Biochemist: The target is a DUF2383 domain-containing protein from an unclassified Planctomycetota bacterium.

Its sequence, possibly a single domain, is: MDAARDPAGSPPRDLARAHRSLVVDMKLALLSEIGARAIYNHLGRHAHDAELESMLGRLNQEGAEVVVRLQDLIRGLGGRPRRTSFRRRAMARILARASRVIGLRPVLRVCLNAEETVERWYGEYHLFLMRLGDRERARTCTELAEIKHLHAQALSAWIQNLPSR

The starting binder is a nanobody: QVQLQESGGGLVQAGDSLRLSCAASGRINSNDIMGWFRQAPGKEREFVAASLGVTVYADSVKGRFTISRNNAKNTVYLQMNSLKPEDTAVYYCVASAGSLVMFALGESPSNYWGQGTQVTVSS

Predicted structure:
Amino acid sequence: MDAARDPAGSPPRDLARAHRSLVVDMKLALLSEIGARAIYNHLGRHAHDAELESMLGRLNQEGAEVVVRLQDLIRGLGGRPRRTSFRRRAMARILARASRVIGLRPVLRVCLNAEETVERWYGEYHLFLMRLGDRERARTCTELAEIKHLHAQALSAWIQNLPSR
Amino acid sequence: QVQLQESGGGLVQAGDSLRLSCAASGRINSNDIMGWFRQAPGKEREFVAASLGVTVYADSVKGRFTISRNNAKNTVYLQMNSLKPEDTAVYYCVASAGSLVMFALGESPSNYWGQGTQVTVSS
Repeated sequence: MDAARDPAGSPPRDLARAHRSLVVDMKLALLSEIGARAIYNHLGRHAHDAELESMLGRLNQEGAEVVVRLQDLIRGLGGRPRRTSFRRRAMARILARASRVIGLRPVLRVCLNAEETVERWYGEYHLFLMRLGDRERARTCTELAEIKHLHAQALSAWIQNLPSR
Repeated sequence: QVQLQESGGGLVQAGDSLRLSCAASGRINSNDIMGWFRQAPGKEREFVAASLGVTVYADSVKGRFTISRNNAKNTVYLQMNSLKPEDTAVYYCVASAGSLVMFALGESPSNYWGQGTQVTVSS
């Protein structure tokens, strides 16, 4: 119904609410990044395949840089970013252990879905920040999106090459 | 693909409460936003509330409306208390795979919209 009826421009009086929504949004993305890194760490430490271990290690290390940059974005926009999340790290440990029962493929698909989700979010943060004229932070969001895109490609390729289990 | 079906609208008196429900048929994952917009006669569509791990509200309804979500049933609810004639509108359920910031602006290209349910609040 209204998917094709986009209002011309954002109303100026809603900018404060939109700004608060962006900070909330980025905090949710940060939780996703923290969780994904924890999963990659636990899966990598117990991987039986050297290529898988290497890929997960790279994703974890690059994810650490994403976390720092995202924390800087949140802080610069007036938010208070969390440093870590015990709940997400605990969930990651449980999910990694569950992979021994349910297989690696479902767990890697969870990670893939998360990477694709935050990739889209970073792209939309770019669009919003450009409307505010914040070109530097918009560029940062584009760079984060590209990292997530490459992570999604690596996961997808590995999932496609997994034996049926 | 995703179809959203609102229910619970109707005619009520000022001060009354009303609960809207929206069930999604189709694939909605737990990382998708579900929320509500409304459009009063002769006015532009406006954001009401959204749920994505956290809840966000328009200033005009904060404290009176509560959004809640049951991911197992792919259902979102809007509890509307202390209704005013100004709340009269068609209420739309919306789902999106996009960001919360663009959802709140009503501009996400990934939005799926319900058909709407009428809420009328008489004096």

Where does it sit?

Structural biologist: All structures and binding effects here are model predictions, not experimental findings. Numbering runs sequentially along each chain, without an antibody scheme. The site is helical, mixing the target's hydrophobic Leu22, Leu28, Trp121 and Phe128 with its charged Arg17, Asp25, Arg120, Glu124 and Arg131. The nanobody meets it mainly through CDR3, helped by CDR2.

Biochemist: What do the nanobody mutations Leu105Gly and Gly106Ala do?

Structural biologist: Predicted affinity falls sharply. In CDR3, Leu105 rests against target Ala18 and Phe128, while Gly106 has no stable partner. The mutant cannot be placed reliably; losing the leucine's hydrophobic surface may matter, as may restricting the neighbouring backbone.

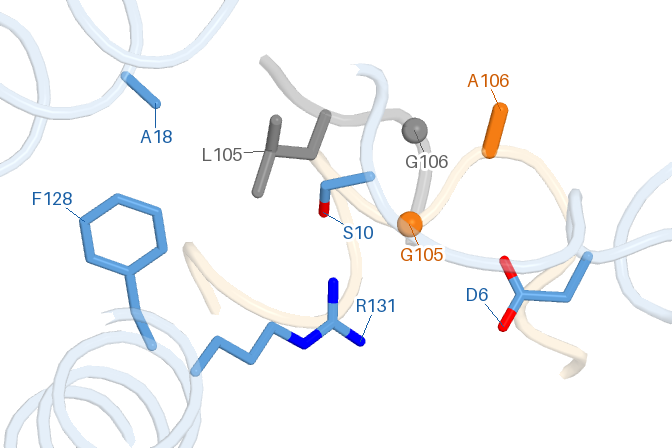
Leu105Gly and Gly106Ala overlaid on the parent pose, with old side chains gray, new ones orange and target residues, including Ala18 and Phe128, blue. Throughout, dashed lines are the polar contacts of just the one model drawn; the text counts only contacts that most of the models share.

Biochemist: What about Ala58Gln with Ser99His?

Structural biologist: Predicted binding is greatly reduced. Ala58 only grazes target Arg17, but Ser99 nestles among target Trp121, Glu124 and Tyr125, hydrogen bonding to Glu124 through both backbone and side chain. Histidine may be too large there, though the mutant's arrangement is uncertain.

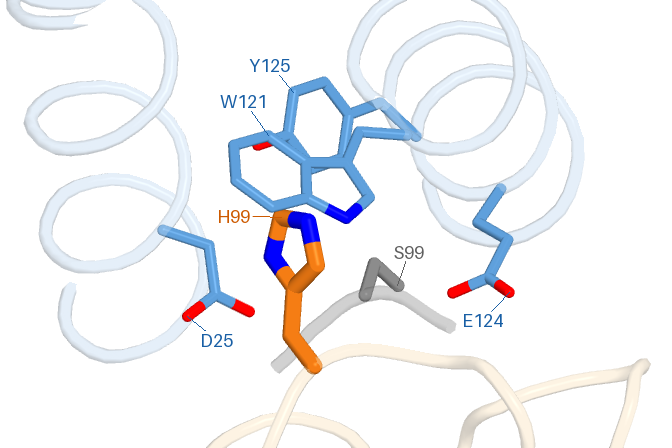
Ser99His beside target Trp121, Glu124 and Tyr125.

Biochemist: And Leu52Tyr with Leu105Pro?

Structural biologist: The modelled interface deteriorates badly, leaving no dependable pose. In the parent, Leu52 of CDR2 lies against target Leu28 and Trp121. Tyrosine could crowd that patch, while proline could distort CDR3 where it meets target Phe128.

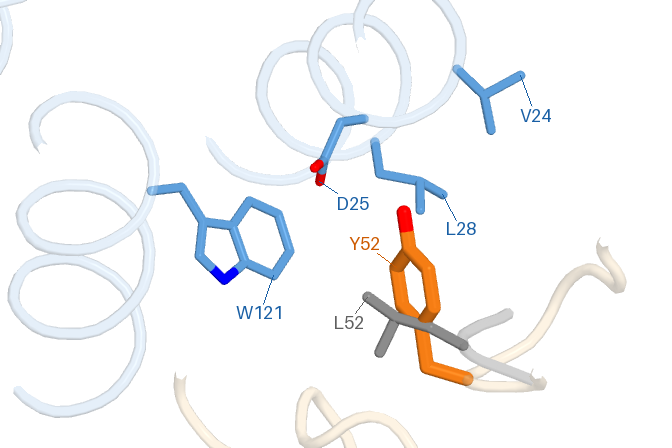
Leu52Tyr overlaid on the parent pose near target Leu28 and Trp121.

Biochemist: How do Asp59Met and Leu105Lys fare?

Structural biologist: They underperform severely in silico. Methionine cannot keep Asp59's salt bridge to target Arg20, and lysine brings a charge where leucine touches target Ala18 and Phe128. Either could hurt, but the new contacts are unresolved.

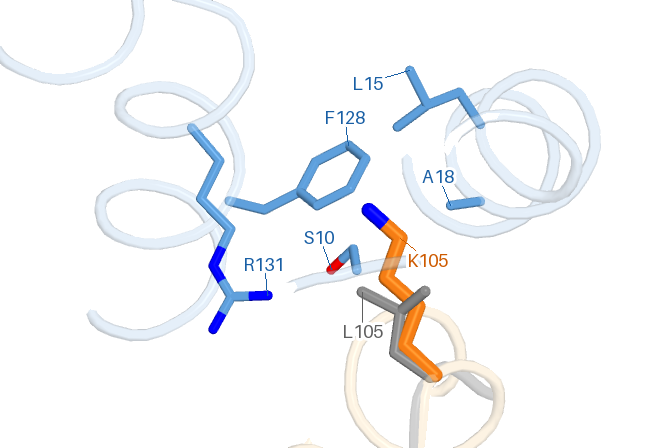
Leu105Lys overlaid on the parent pose near target Ala18, Phe128 and Arg131.

Biochemist: What happens with Leu100Arg and Val101Tyr?

Structural biologist: Predicted affinity falls steeply, and no clear binding mode emerges. Both original residues hydrogen bond through their backbones to target Asp25. Leu100 also contacts target Val24, and Val101 sits among target Ala18, Leu22, Tyr125 and Phe128. Larger, more polar replacements plausibly dislodge this stretch.

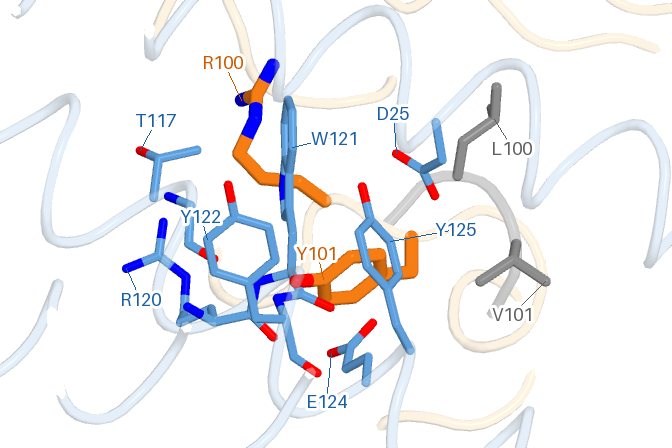
Leu100Arg and Val101Tyr overlaid on the parent pose near target Asp25, Trp121 and Tyr125.

Biochemist: And Asp59Tyr with Ser108Lys?

Structural biologist: Predicted binding is reduced. Tyrosine removes the charge that pairs with target Arg20. Ser108 only brushes target Glu124, and although lysine might complement that acid, the mutant's placement is too uncertain to show it.

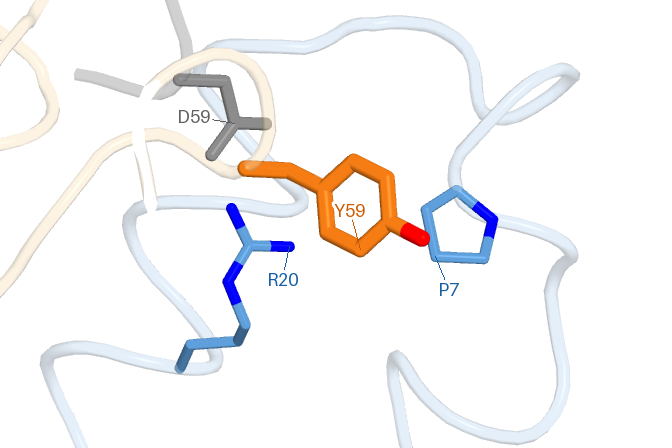
Asp59Tyr with target Pro7 and Arg20.

Biochemist: What comes of Val54Leu and Gly98Asp?

Structural biologist: They are expected to reduce affinity greatly. Val54 touches target Val24 and Leu28, and Gly98's backbone hydrogen bonds to target Trp121. Without a trustworthy pose, I can only infer that the longer leucine or the added carboxylate fits poorly against this nonpolar surface.

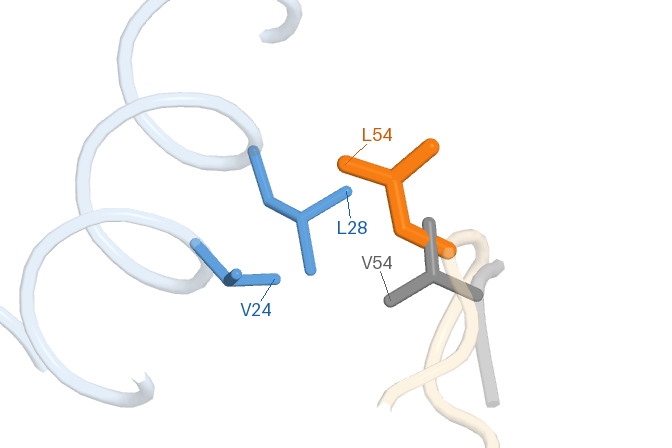
Val54Leu beside target Val24 and Leu28.

Biochemist: How about Leu105Ile with Pro109Phe?

Structural biologist: This mutant underperforms in silico, with its position unsettled. Isoleucine branches closer to the backbone, perhaps altering the fit against target Ala18 and Phe128. Pro109 hardly reaches target Glu124, but its ring may help shape CDR3.

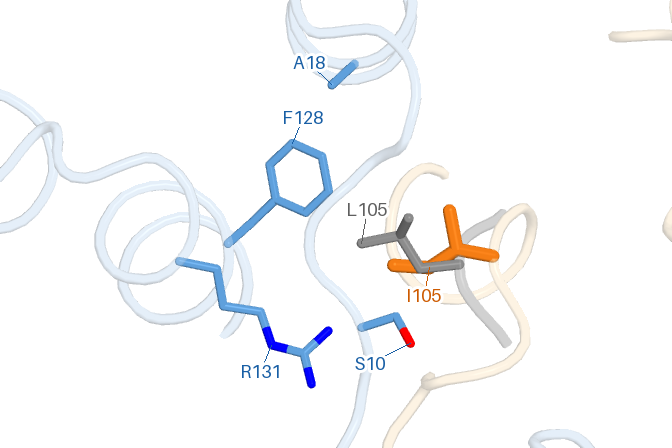
Leu105Ile near target Ala18 and Phe128.

Biochemist: And Gly98Asn with Met102Tyr?

Structural biologist: The modelled interface deteriorates sharply, and no reliable pose remains. Met102 lies across target Glu124, Leu127 and Phe128, where a rigid ring may adapt less well than methionine. Asparagine could also disturb Gly98's backbone bond to target Trp121.

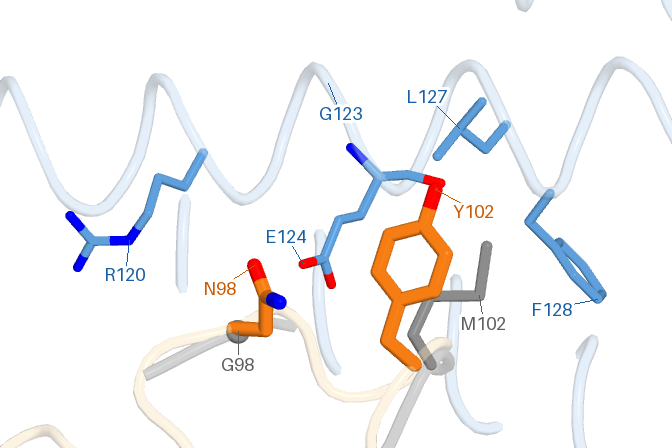
Gly98Asn and Met102Tyr overlaid on the parent pose near target Arg120, Glu124, Leu127 and Phe128.

Biochemist: What do Thr55Glu and Ala104Gln do?

Structural biologist: Predicted binding is greatly improved, and this becomes the parent sequence. Ala104 offers a backbone hydrogen bond to target Arg17; glutamine instead lies against that arginine and hydrogen bonds to target Ser21. Its reach and amide may explain the gain, though position 55, without steady contact before or after, could contribute indirectly. Elsewhere, binder Ser108 gains a hydrogen bond to target Glu124, while binder Asp59 loses its bridge to target Arg20.

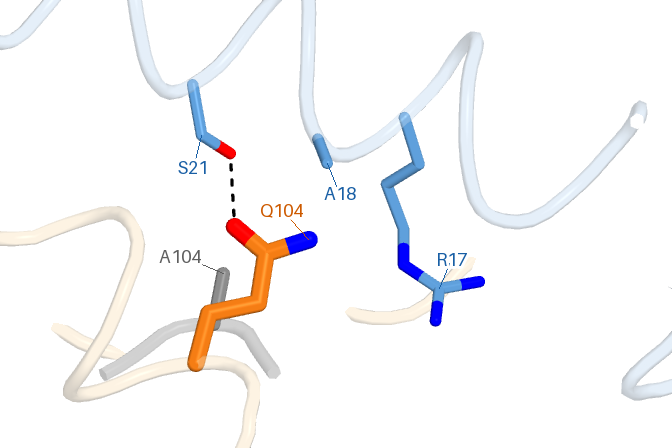
Ala104Gln beside target Arg17, Ala18 and Ser21.

Biochemist: On that parent, what about Leu100Thr and Ser110Asp?

Structural biologist: Predicted affinity falls. Thr100 keeps the backbone bond to target Asp25 and adds one from its side chain, while Asp110 turns a glancing contact with target Arg120 into a salt bridge. These apparent gains don't explain the result; stripping water from polar groups may offset them.

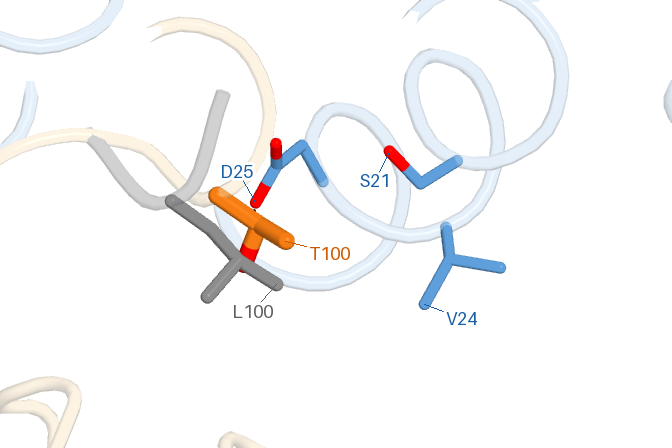
Leu100Thr near target Ser21, Val24 and Asp25.

Biochemist: And Ser99Tyr with Met102Asn?

Structural biologist: Predicted binding is severely reduced, with no convincing placement. Tyrosine may overfill the serine's niche by target Trp121, Glu124 and Tyr125, as suspected for histidine. Short, polar asparagine probably also covers target Phe128 less well than methionine.

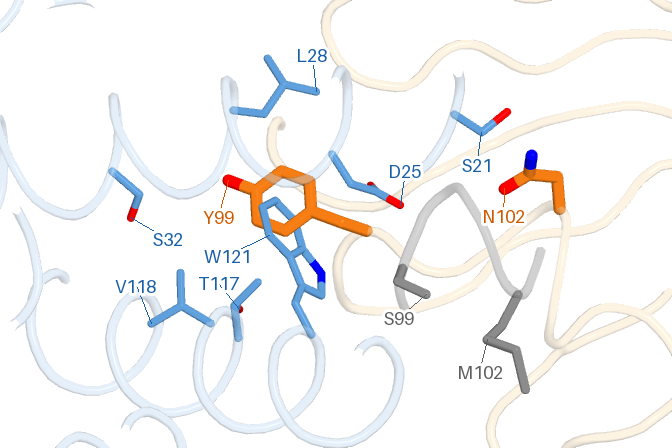
Ser99Tyr and Met102Asn overlaid on the parent pose near target Asp25, Leu28 and Trp121.

Biochemist: How do Asp32Asn and Asn111Asp fare?

Structural biologist: The mutant outperforms in silico and becomes the parent sequence. Neither position, in CDR1 and CDR3 respectively, steadily touches the target before or after. Binder Val101 loses contact with target Ala18, and binder Ser108 its bond to target Glu124, so the contacts leave this improvement unexplained.

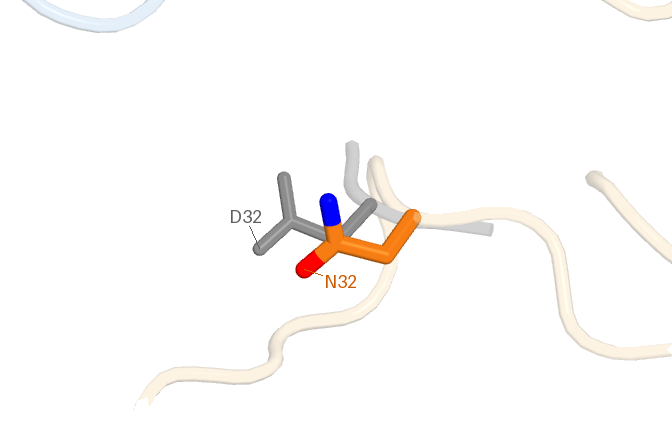
Asp32Asn, with no target residue close enough to draw.

Biochemist: What happens with Val101Leu and Glu107Gln?

Structural biologist: The modelled interface deteriorates. Leu101 keeps valine's contacts and adds target Ser21, but binder Ser99 loses contact with target Tyr125. Gln107 replaces the salt bridge to target Arg131 with a hydrogen bond and drops a bond to target Ser10. Either the missing charge or the extra bulk could be responsible.

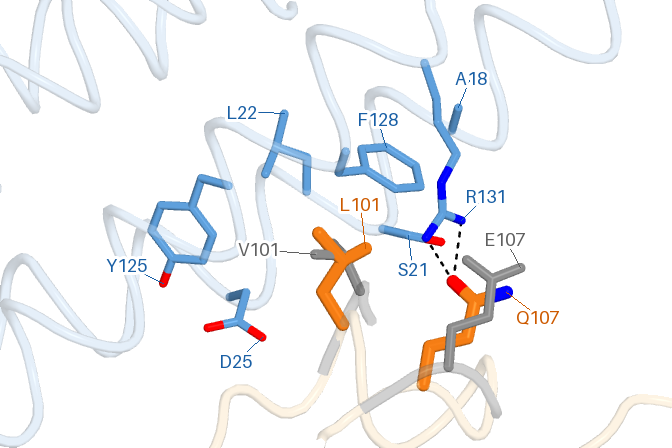
Val101Leu and Glu107Gln with target Ser21, Tyr125, Phe128 and Arg131.

Biochemist: And Ala97Pro with Leu105Phe?

Structural biologist: Predicted binding is essentially unchanged, so the parent sequence stays. Proline rests against target Arg120 but loses alanine's backbone bond to it. Leu105 now touches target Asp14, Leu15 and Phe128, whereas phenylalanine meets Arg17 and Phe128. Binder Glu107 also loses its salt bridge, so gains and losses may cancel.

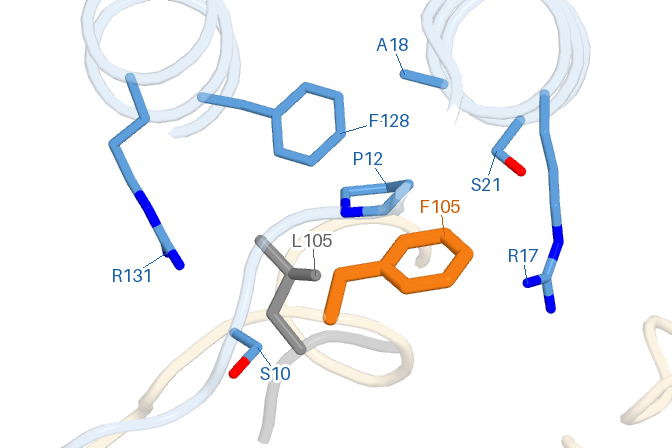
Leu105Phe near target Arg17, Phe128 and Arg131.

Biochemist: What about Asn31Ile with Ala97Ser?

Structural biologist: This pair is expected to reduce affinity. Isoleucine loses Asn31's faint contact with target Thr117 and Trp121. Serine retains the backbone bond to target Arg120 and adds hydrogen bonds to Arg120 and Trp121. The nanobody shifts, bringing its Asn32 against target Trp121 and its Ser108 and Pro109 to target Glu124. The added contacts don't account for the decline.

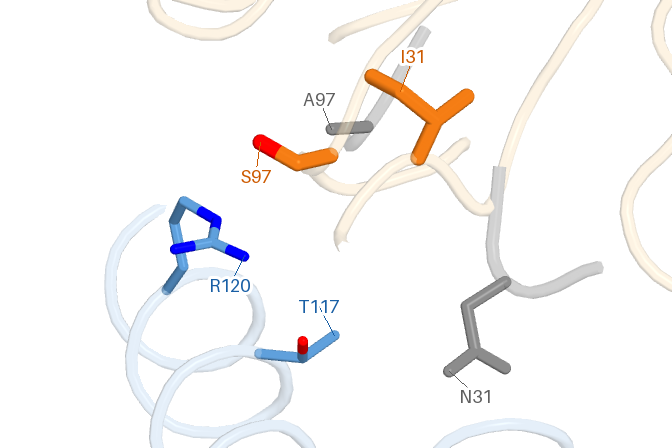
Asn31Ile and Ala97Ser beside target Thr117 and Arg120.

Biochemist: And Leu105Phe paired with Ser108Asp?

Structural biologist: Predicted affinity holds about level, and the parent sequence is retained. Phenylalanine again preserves contact with target Phe128, this time exchanging Asp14 and Leu15 for Arg131. Asp108 forms a salt bridge with target Arg120 but sits near target Glu124, which serine only skims, so repulsion may offset attraction.

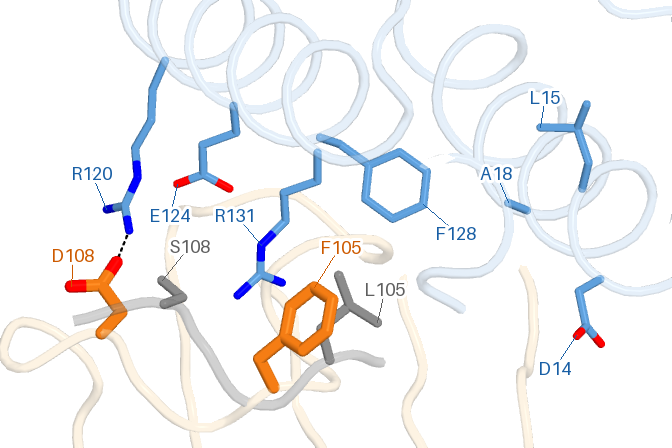
Leu105Phe and Ser108Asp with target Arg120, Glu124, Phe128 and Arg131.

Biochemist: What do Asn29Arg and Ala97Leu do?

Structural biologist: Predicted affinity rises, and both mutations are kept. Arg29 reaches target Asn113, whereas asparagine has no steady partner. Leu97 preserves the backbone bond to target Arg120 and also lies against that residue. Binder Asn31 gains hydrogen bonds to target Asn113 and Thr117, although binder Arg27 approaches the like charge of target Arg120. The longer side chains may help by widening the interface, but their contributions cannot be separated.

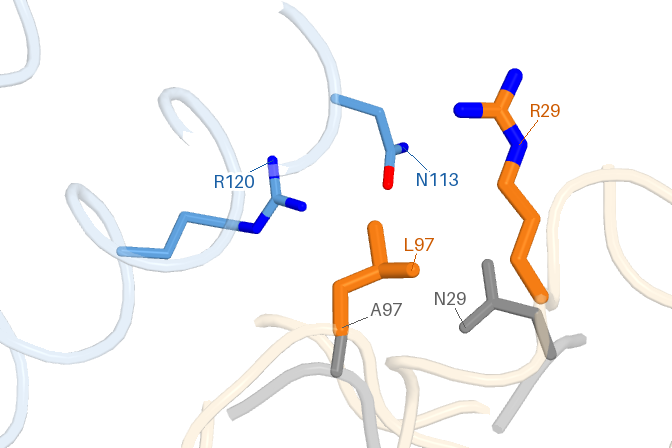
Asn29Arg and Ala97Leu beside target Asn113 and Arg120.

Biochemist: Which design is best overall?

Structural biologist: The one carrying Asn29Arg, Asp32Asn, Thr55Glu, Ala97Leu, Ala104Gln and Asn111Asp. Its interface is confidently modelled, and predicted binding is greatly improved over the start.

Its sequence is: QVQLQESGGGLVQAGDSLRLSCAASGRIRSNNIMGWFRQAPGKEREFVAASLGVEVYADSVKGRFTISRNNAKNTVYLQMNSLKPEDTAVYYCVASLGSLVMFQLGESPSDYWGQGTQVTVSS

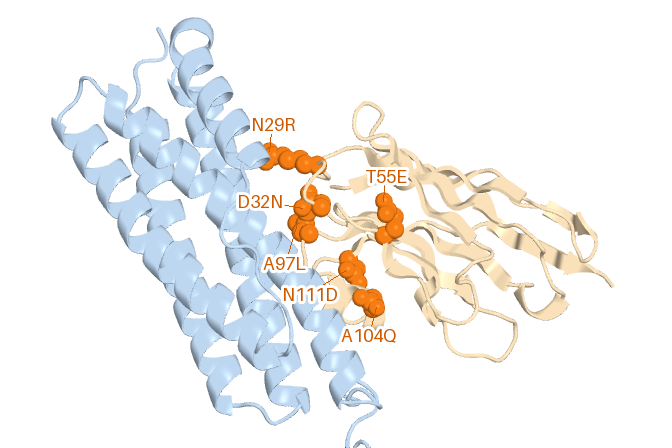
The final complex, with the target pale blue, the binder pale orange and side chains that differ from the start as orange spheres.

Biochemist: So what does this target want from a binder?

Structural biologist: The predictions favor a close-fitting CDR3, though mutations come in pairs, so individual preferences are inferences. The binder's backbone at 97, 98, 99, 100 and 101 hydrogen bonds to target Arg120, Trp121, Glu124 and Asp25. That stretch appears to suit leucine at 97, small Gly98 and Ser99, and aliphatic Leu100 and Val101. Flexible Met102 and Leu105 cover target Phe128, with phenylalanine apparently tolerated at 105, while acidic Glu107 pairs with target Arg131.

Around that core, the models favor binder Leu52 and Val54 against target Leu28, and binder Arg29 and Asn31 near target Asn113. Gln104 and Glu55 are worth keeping together because they accompany the largest predicted gain, although neither has a steady contact in the final model. Asn32 and Asp111 are likewise favored without a clear structural reason.

The predictions disfavor mutants with added bulk at binder positions 98, 99 or 101, replacements for Met102, or glycine, proline, lysine or even isoleucine at 105. Extra hydrogen bonds and salt bridges do not reliably improve predicted binding; the favored designs preserve residues 98 to 102 and vary the positions around them.